Scientist: The target is a response regulator transcription factor from Gallaecimonas pentaromativorans: MSTPSLVAIVDDEAPIRAALNSLVRVLGYQAVEFDCAEAFLASAAYSHSQCQCLIVDVQMPGMSGLELLDKLKNEANPLPVIIISAHFESKTKQKPDGALCMLSKPFSAEQMIACLDEALSA

The starting design is a 79-residue minibinder: NHESSPEEEQFEQIARFFEEIIKVARKKIELAKKLGNEERARRIMENLKKAIQNFNDYLESWPERQKRKKKGKKKKSSQ

Here is the predicted structure of the unmutated complex.
Amino acid sequence: MSTPSLVAIVDDEAPIRAALNSLVRVLGYQAVEFDCAEAFLASAAYSHSQCQCLIVDVQMPGMSGLELLDKLKNEANPLPVIIISAHFESKTKQKPDGALCMLSKPFSAEQMIACLDEALSA
Amino acid sequence: NHESSPEEEQFEQIARFFEEIIKVARKKIELAKKLGNEERARRIMENLKKAIQNFNDYLESWPERQKRKKKGKKKKSSQ
């Protein structure tokens, strides 16, 4: 029995987490969900480097997704990070430093699949 | 824009996302079967069933009036 890649999903909105979980599993990966950045940081997915990709929403109570990304960057953690952000100025295409991808809500499954392929085929 | 409430917009996004997941899963099942990988096809089928259940659970948790309003143009199409 193979051990599929594990994707961590950090988003405070349960419907979004469930949809992302479903996509990740359909693609053949495992998924673990967290409703905040602090829960992820307290988990074995983080502390034992058990996940191979992190999907994180920017706008969450407590630690934001950008603060989490910055923490990982400061640790020189090679974990690929896919940032999900609320829609804002579309004329600026600024992916946060250290992130693999950034997707603006609303995004398609195809957009997320492309990011996951890049993160997990490296 | 204010064509729909924020809750309706989220519902539309989630519903479309699940529809896309179903399409992806079906294509992967077909490919796995073509390659003779019954184990892979079965695992994808199991995850597809879970995705459909998650979508149905989401539909059941959605306020009925807002769900019906979003699909109001199809409300009369024999449900």
């Amino acid at each position: 029995m193979s051990t599929p890649s594990l994707v961590a999903i950090v988003d405070d909105e349960a419907p979004i987490r469930a949809a992302l979980n479903s996509l990740v599993r359909v693609l053949g990966y495992q998924a673990v969900e967290f409703d905040c950045a602090e829960a992820f940081l307290a988990s074995a997915a983080y502390s034992h480097s058990q996940c191979q990709c992190l999907i994180v929403d920017v706008q969450m109570p407590g630690m934001s997704g950008l603060e989490l990304l910055d923490k990982l960057k400061n640790e020189a953690n090679p974990l690929p990070v896919i940032i999900i952000s609320a829609h804002f100025e579309s004329k600026t295409k600024q992916k946060p430093d250290g992130a693999l991808c950034m997707l603006s809500k609303p995004f398609s499954a195809e957009q997320m699949i492309a990011c996951l392929d890049e993160a997990l085929s490296a | 824009n204010h064509e729909s409430s924020p809750e309706e917009e989220q519902f539309e996004q989630i519903a479309r996302f699940f529809e896309e997941i179903i399409k992806v899963a079906r294509k992967k099942i077909e490919l796995a079967k073509k390659l003779g990988n019954e184990e892979r096809a079965r695992r994808i089928m199991e995850n597809l069933k879970k995705a459909i259940q998650n979508f149905n659970d989401y539909l059941e948790s959605w306020p009925e009036r807002q769900k019906r309003k979003k699909k109001g143009k199809k409300k009369k199409s024999s449900q």

How does it sit?

Colleague: All structures here, and all verdicts on whether binding rises, falls or holds, are computed rather than measured. The binder's first helix runs along a mostly nonpolar target helix, from Pro15 to Leu27, and also meets target Pro106 through Ala109 and Ile113. Its second helix reaches target Pro15, Ser22 and Arg25.

Scientist: The first design has the binder mutations E20D, V24I, E39D and Y58R. Glu20 hydrogen-bonds to the backbone of target Ala109, Val24 meets target Ile113, and Tyr58 target Pro15. Glu39 has no steady contact. What happens?

Colleague: The set is predicted to be strongly deleterious. Ile24 reaches further, but Asp20 loses the hydrogen bond, perhaps being too short, and Arg58 shifts to target Ala18. Binder Asn54 also loses its bond to target Ser22.

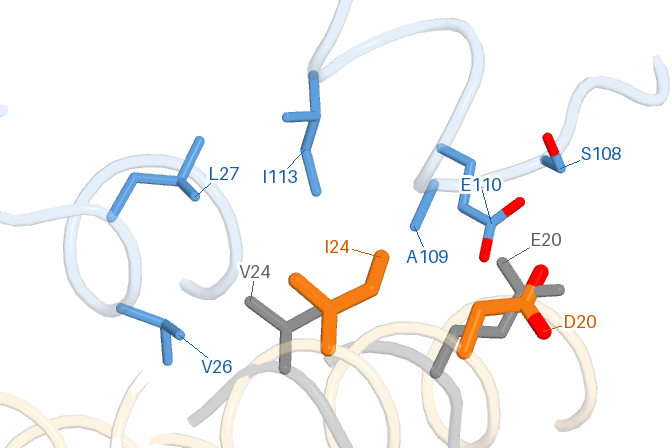
V24I and E20D near target Ala109 and Ile113, with old side chains gray, new ones orange and target residues blue. The close-ups each come from a single predicted structure, whose polar contacts are dashed; the text follows the consensus of the predictions, so the two can differ.

Scientist: What about F17I, I21V, E39D and Y58E? Phe17 lies between target Ala19, Leu20 and Leu23 and the Phe107 to Ala109 stretch, while Ile21 meets target Ser22, Leu23 and Val26.

Colleague: That is also predicted to be strongly deleterious. Val21 and Glu58 keep the same partners, but Ile17 no longer reaches target Phe107 through Ala109, suggesting it is too small to span the gap.

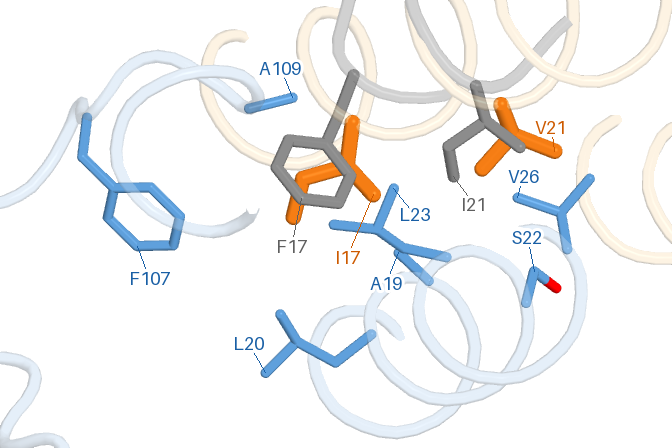
F17I and I21V with target Ala19, Leu23, Val26 and Phe107.

Scientist: Next come F17M, F18N, E20R and K28M. Phe18 rests on target Ala19, and Lys28 on target Leu27.

Colleague: Together they are predicted to be highly deleterious. The binder cannot be placed reliably, so no contacts explain it, though losing both aromatic rings may contribute.

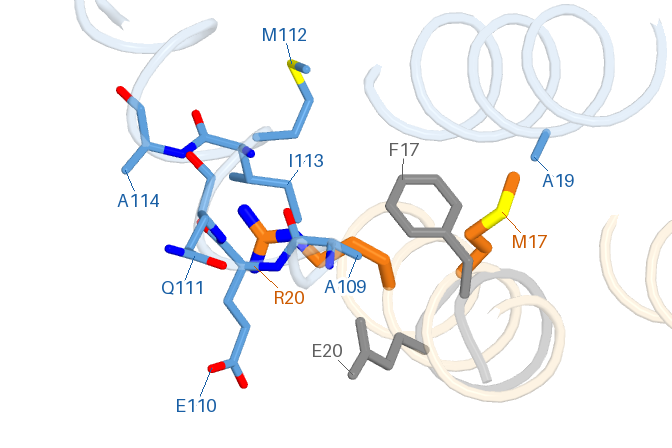
F17M and E20R laid onto the parent's pose, near target Ala19, Ala109 and Ile113.

Scientist: And A25F, K28Y, R43L and N54Y? Ala25 touches target Val26, Asn54 hydrogen-bonds to target Ser22, and Arg43 has no regular partner.

Colleague: The prediction is strongly deleterious, with no dependable bound arrangement. The added rings might crowd the target helix.

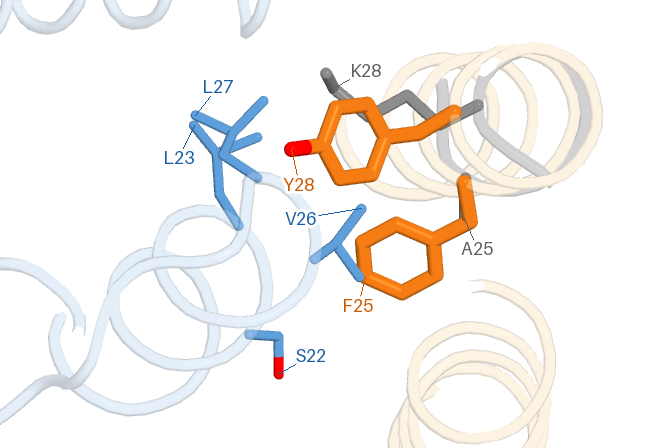
A25F and K28Y overlaid on the parent's pose, beside target Val26 and Leu27.

Scientist: How about F18A, A25E, N47V and Y58W? Asn47 lies against target Arg25 and Val26 and hydrogen-bonds to that arginine's backbone.

Colleague: They are predicted to be severely deleterious, and the pose is uncertain. Valine's side chain cannot make that bond, and Glu25 would put a charge against target Val26, but neither is isolated as the cause.

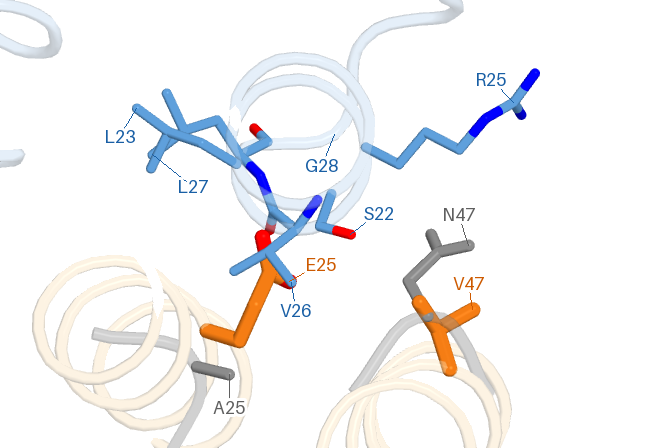
N47V and A25E laid onto the parent's pose, near target Arg25 and Val26.

Scientist: Then I14A, F17Q, L48M and Y58F? Ile14 covers target Pro15 and Ile16, while Leu48 just grazes target Val26.

Colleague: Again the predicted effect is strongly deleterious, with no trustworthy placement. Shrinking position 14 and making 17 polar probably removes useful hydrophobic surface.

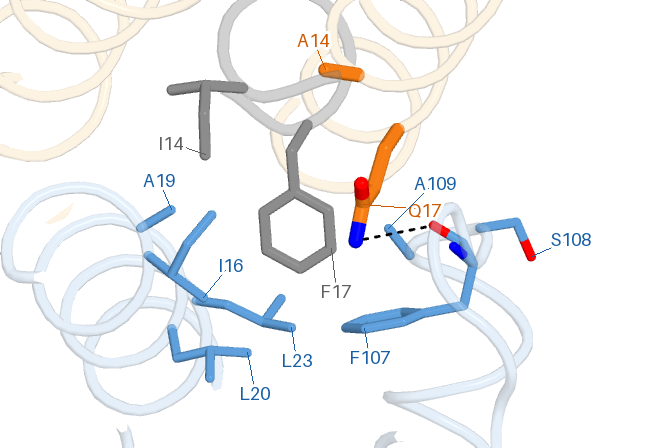
F17Q and I14A with target Ile16, Leu20 and Phe107.

Scientist: What of N47E with S78N? Asn47 faces target Arg25, and Ser78 sits in the binder's tail without lasting contact.

Colleague: This pair is predicted to be beneficial, and the design becomes the parent. Glu47 stays against target Arg25 and Val26, trading the backbone bond for a salt bridge to the arginine. That charge pairing is the likelier cause, although the mutations come together.

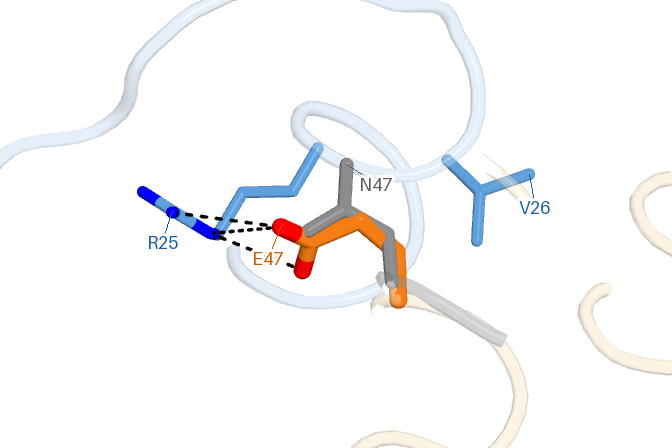
N47E beside target Arg25 and Val26.

Scientist: On that parent, what do Q13A and K50R do? Gln13 touches target Pro106, and Lys50 sits near the like charge of target Arg25.

Colleague: They are predicted to be neutral, so the parent stays. Ala13 still meets the proline, apparently needing no long side chain, and Arg50 retains the positive charge near target Arg25.

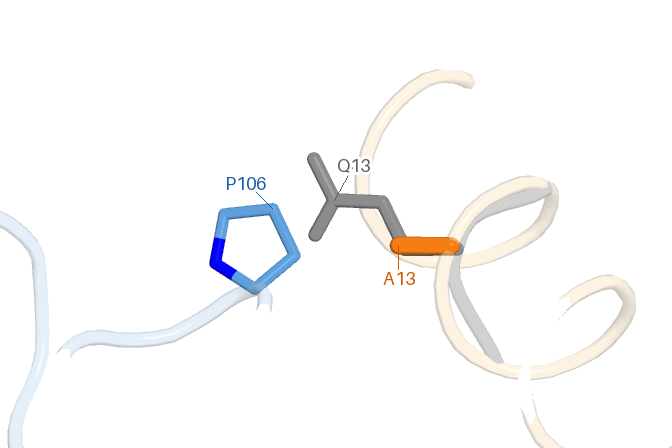
Q13A beside target Pro106.

Scientist: And F18M with Y58A, replacing the rings on target Ala19 and Pro15?

Colleague: That is predicted to be deleterious. Met18 only brushes target Ala19, and Ala58 has no steady contact. Binder Trp62 now meets target Pro15, but seemingly cannot compensate, and the bond from Asn54 to target Ser22 disappears.

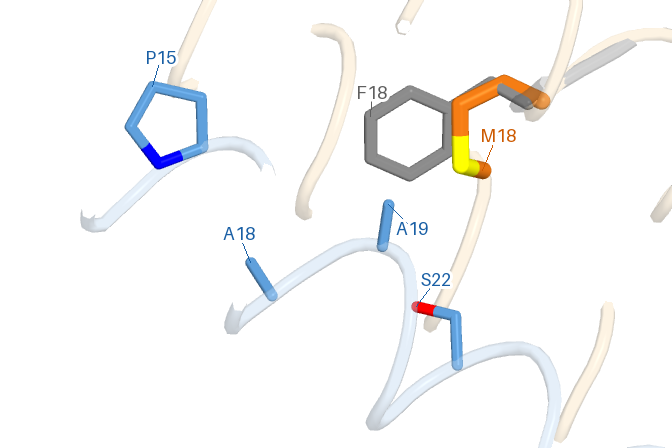
F18M with target Pro15, Ala18, Ala19 and Ser22.

Scientist: Next are F17N and V24A, where Phe17 spans from target Leu20 to Phe107 and Val24 touches target Ile113.

Colleague: A strongly deleterious effect is predicted, and the binder's position is unresolved. Both mutations take away nonpolar bulk, which plausibly leaves those hydrophobic patches poorly covered.

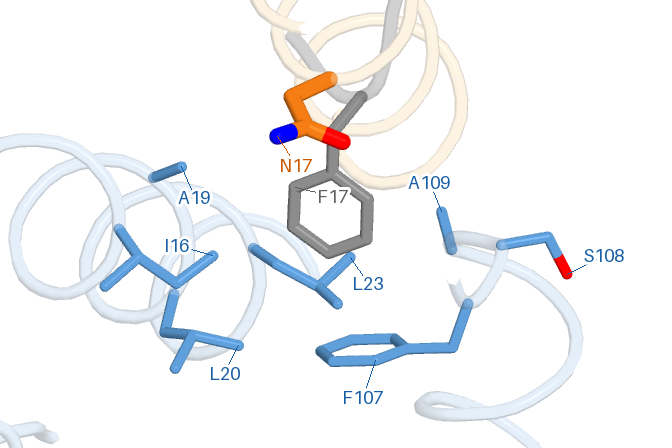
F17N superimposed on the parent's pose, among target Ala19, Leu20 and Phe107.

Scientist: What about Q10R, E20Y, R40Q and K50A? Gln10 hydrogen-bonds to target Glu13 and Glu20 to target Ala109. Arg40 skims target Leu27, and Lys50 neighbours target Arg25.

Colleague: The combination is predicted to be strongly deleterious. Arg10 makes a salt bridge with target Glu13, while Gln40 and Ala50 have no steady partners. Tyr20 loses the backbone bond and reaches target Ile113, which Val24 no longer touches. Those losses may outweigh the new bridge.

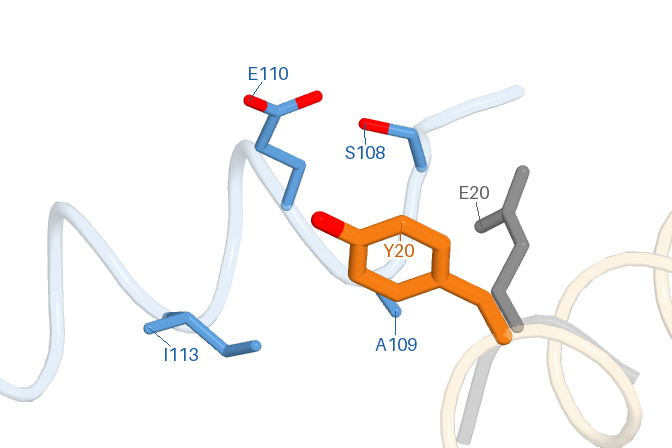
E20Y with target Ser108, Ala109, Glu110 and Ile113.

Scientist: And E8K, Q10K, Q13D and N54R? Glu8 has no steady contact, while Gln10, Gln13 and Asn54 meet target Glu13, Pro106 and Ser22, respectively.

Colleague: These are predicted to be beneficial, and all four pass into the new parent. Lys10 forms a salt bridge with target Glu13, Asp13 stays on the proline, and Arg54 hydrogen-bonds to the serine. Binder Phe17 also gains target Ile16. Charge pairing may help here, with Glu20 intact, but no single mutation can take the credit.

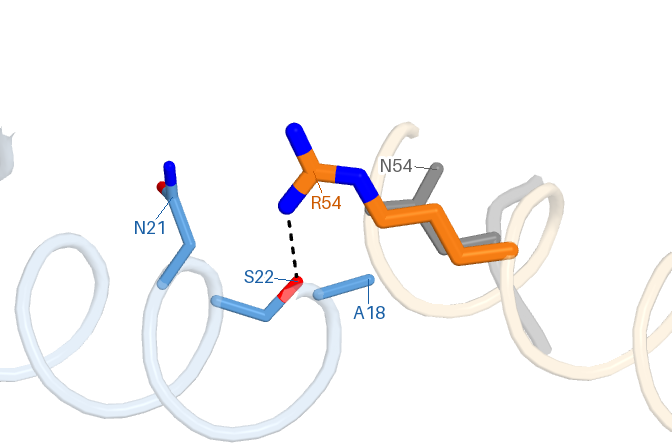
N54R near target Ala18, Asn21 and Ser22.

Scientist: What follows from K28A and Y58G? Lys28 leans on target Leu27, and Tyr58 on target Pro15.

Colleague: They are predicted to be highly deleterious, with no reliable pose. Trimming both side chains may release the two ends of the target helix, and glycine may also destabilize the binder's second helix.

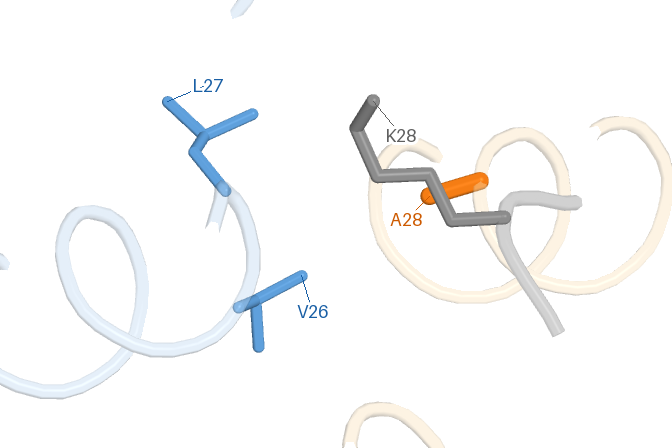
K28A beside target Val26 and Leu27.

Scientist: Consider I14R, F17V, E20V and A25G. The old residues line the first helix, facing target Pro15, Leu20, Ala109 and Val26.

Colleague: The prediction is severely deleterious. No convincing complex emerges, so I can only infer that lost nonpolar packing and the missing Glu20 hydrogen bond contribute.

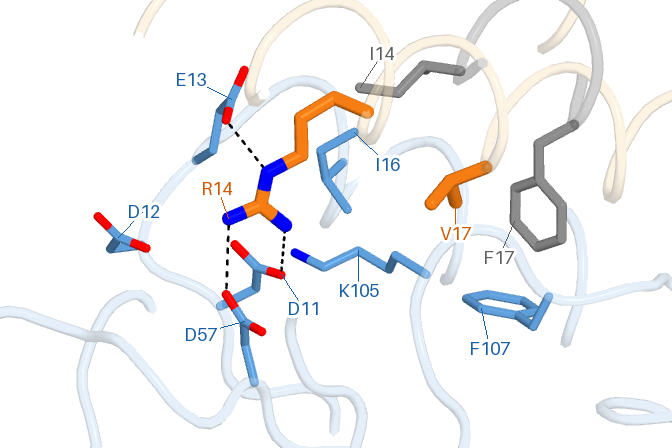
F17V and I14R with target Glu13, Ile16, Lys105 and Phe107.

Scientist: How do E20A, E47V, R54P and Y58H fare? In order, the parent's residues contact target Ala109, Arg25, Ser22 and Pro15.

Colleague: They too are predicted to be strongly deleterious, leaving the placement in doubt. Several polar side chains go at once, and proline probably disrupts the second helix.

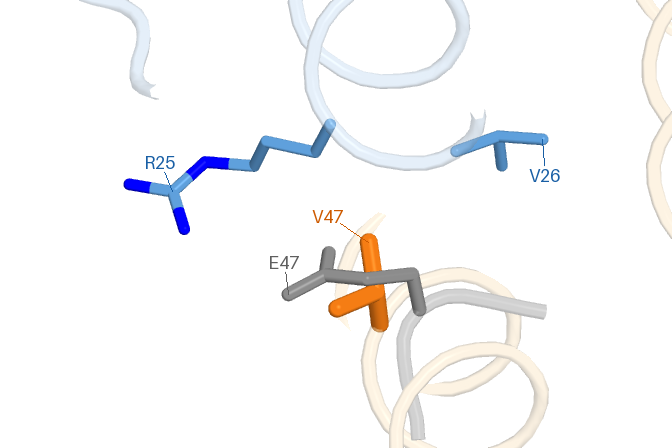
E47V beside target Arg25 and Val26.

Scientist: And K50I with K67R? Neither lysine steadily touches the target in this parent.

Colleague: The pair is predicted to be neutral and is not kept. Neither replacement, in the second or third helix, makes lasting contact, which may be why. Binder Arg54 gains a hydrogen bond to the backbone of target Ala18, without evident benefit.

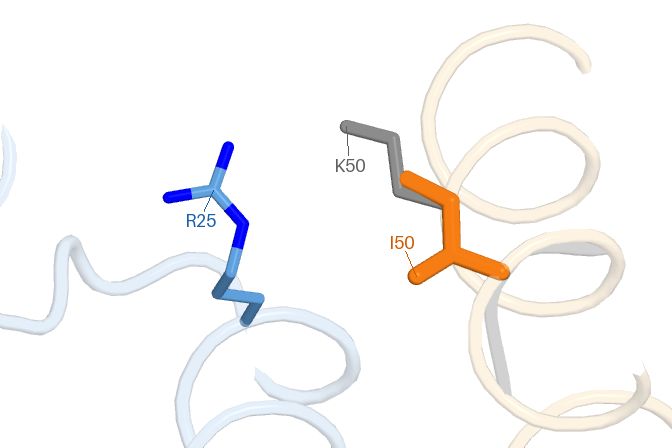
K50I with target Arg25.

Scientist: What about F17Y and R54V? Phe17's partners include target Ile16, Leu20 and Leu23, and Arg54 bonds to target Ser22.

Colleague: That design is predicted to be deleterious. Tyr17 hydrogen-bonds to the backbone of target Phe107 but leaves those nonpolar residues, perhaps because its hydroxyl needs a polar partner. Val54 loses the serine bond and only grazes target Ala18, so either mutation could be responsible.

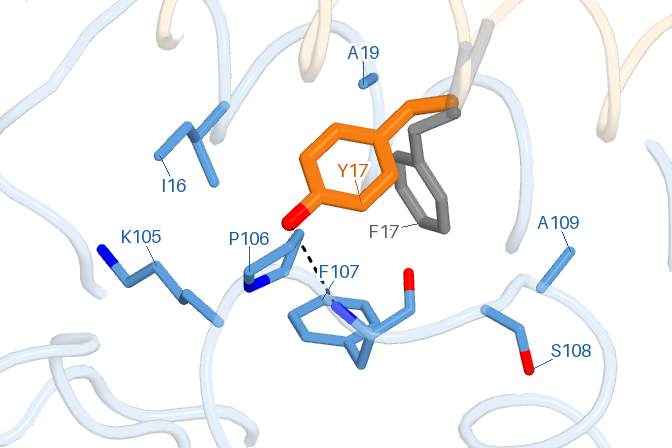
F17Y with target Ala19, Pro106 and Phe107.

Scientist: Then F17L, F18P, I44T and A51M? Both phenylalanines touch target Ala19, while Ile44 and Ala51 lightly contact target Val26 and Ser22.

Colleague: These are predicted to be strongly deleterious, and the bound geometry is unclear. Both rings are lost, and Pro18 likely distorts the first helix in the middle of the interface.

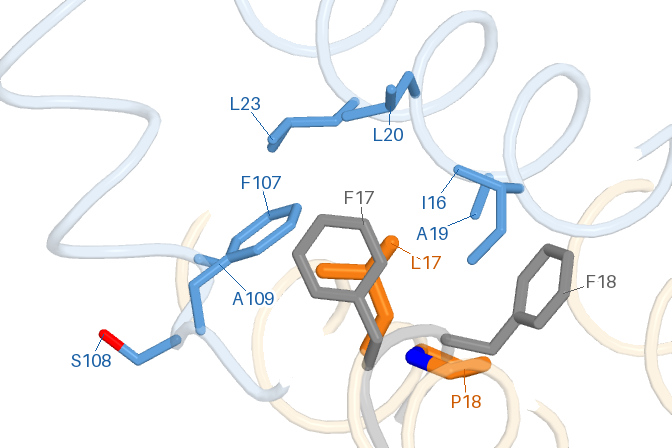
F17L and F18P near target Ala19, Leu20 and Phe107.

Scientist: And I14T with V24L? Ile14 lies on target Pro15, and Val24 on target Ile113.

Colleague: The predicted effect is neutral, so the parent stands. Thr14 keeps the proline contact, and Leu24 meets target Val26 as well as Ile113. Both sites seem to tolerate modest changes that preserve packing.

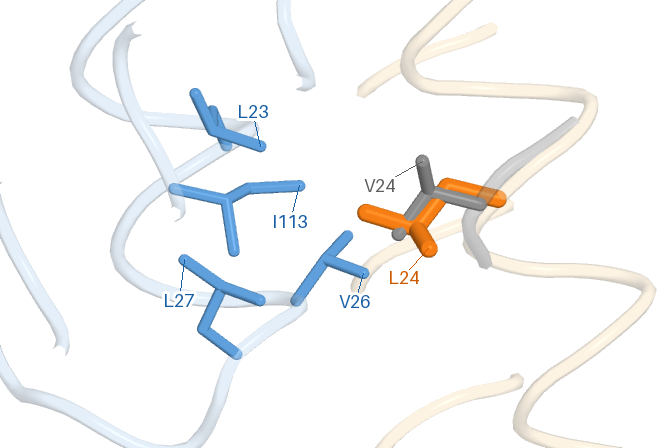
V24L among target Leu23, Val26, Leu27 and Ile113.

Scientist: Which design is best overall?

Colleague: The one carrying E8K, Q10K, Q13D, N47E, N54R and S78N. It is predicted to be far better than the start, with a confidently modelled interface.

Its sequence is: NHESSPEKEKFEDIARFFEEIIKVARKKIELAKKLGNEERARRIMEELKKAIQRFNDYLESWPERQKRKKKGKKKKSNQ

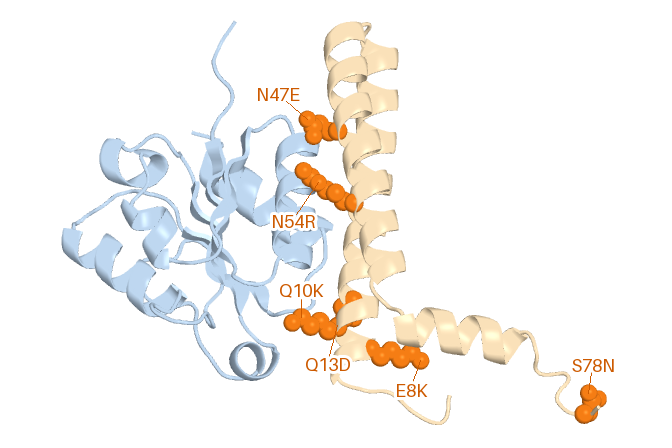
The whole final complex, with the target pale blue, the binder pale orange and side chains that differ from the start as orange spheres.

Scientist: So what does this target want from a binder?

Colleague: The predictions favor a hydrophobic helical face centred on binder Phe17, which spans from target Ile16, Leu20 and Leu23 to the loop around Phe107. Every design replacing it fares worse, though always alongside other mutations. Around it, they favor binder Phe18 and Ile21 against the target helix, an aliphatic residue at 24 for target Ile113, and small Ala25 against target Val26. Binder Lys28 and Tyr58 cover that helix's ends.

At the rim, they favor matched polar groups: binder Glu20 for the backbone of target Ala109, Lys10 for target Glu13, and a hydrogen-bonding residue at 54 for target Ser22. Binder Glu47 suits the spot beside target Arg25, although its salt bridge is absent from the final model. Binder positions 13 and 50 look permissive, and 14 accepts threonine.

The combined mutations argue against shrinking the hydrophobic centre or making it polar, replacing Glu20, crowding positions 25, 28 and 54 with rings, or putting proline or glycine into the contacting helices.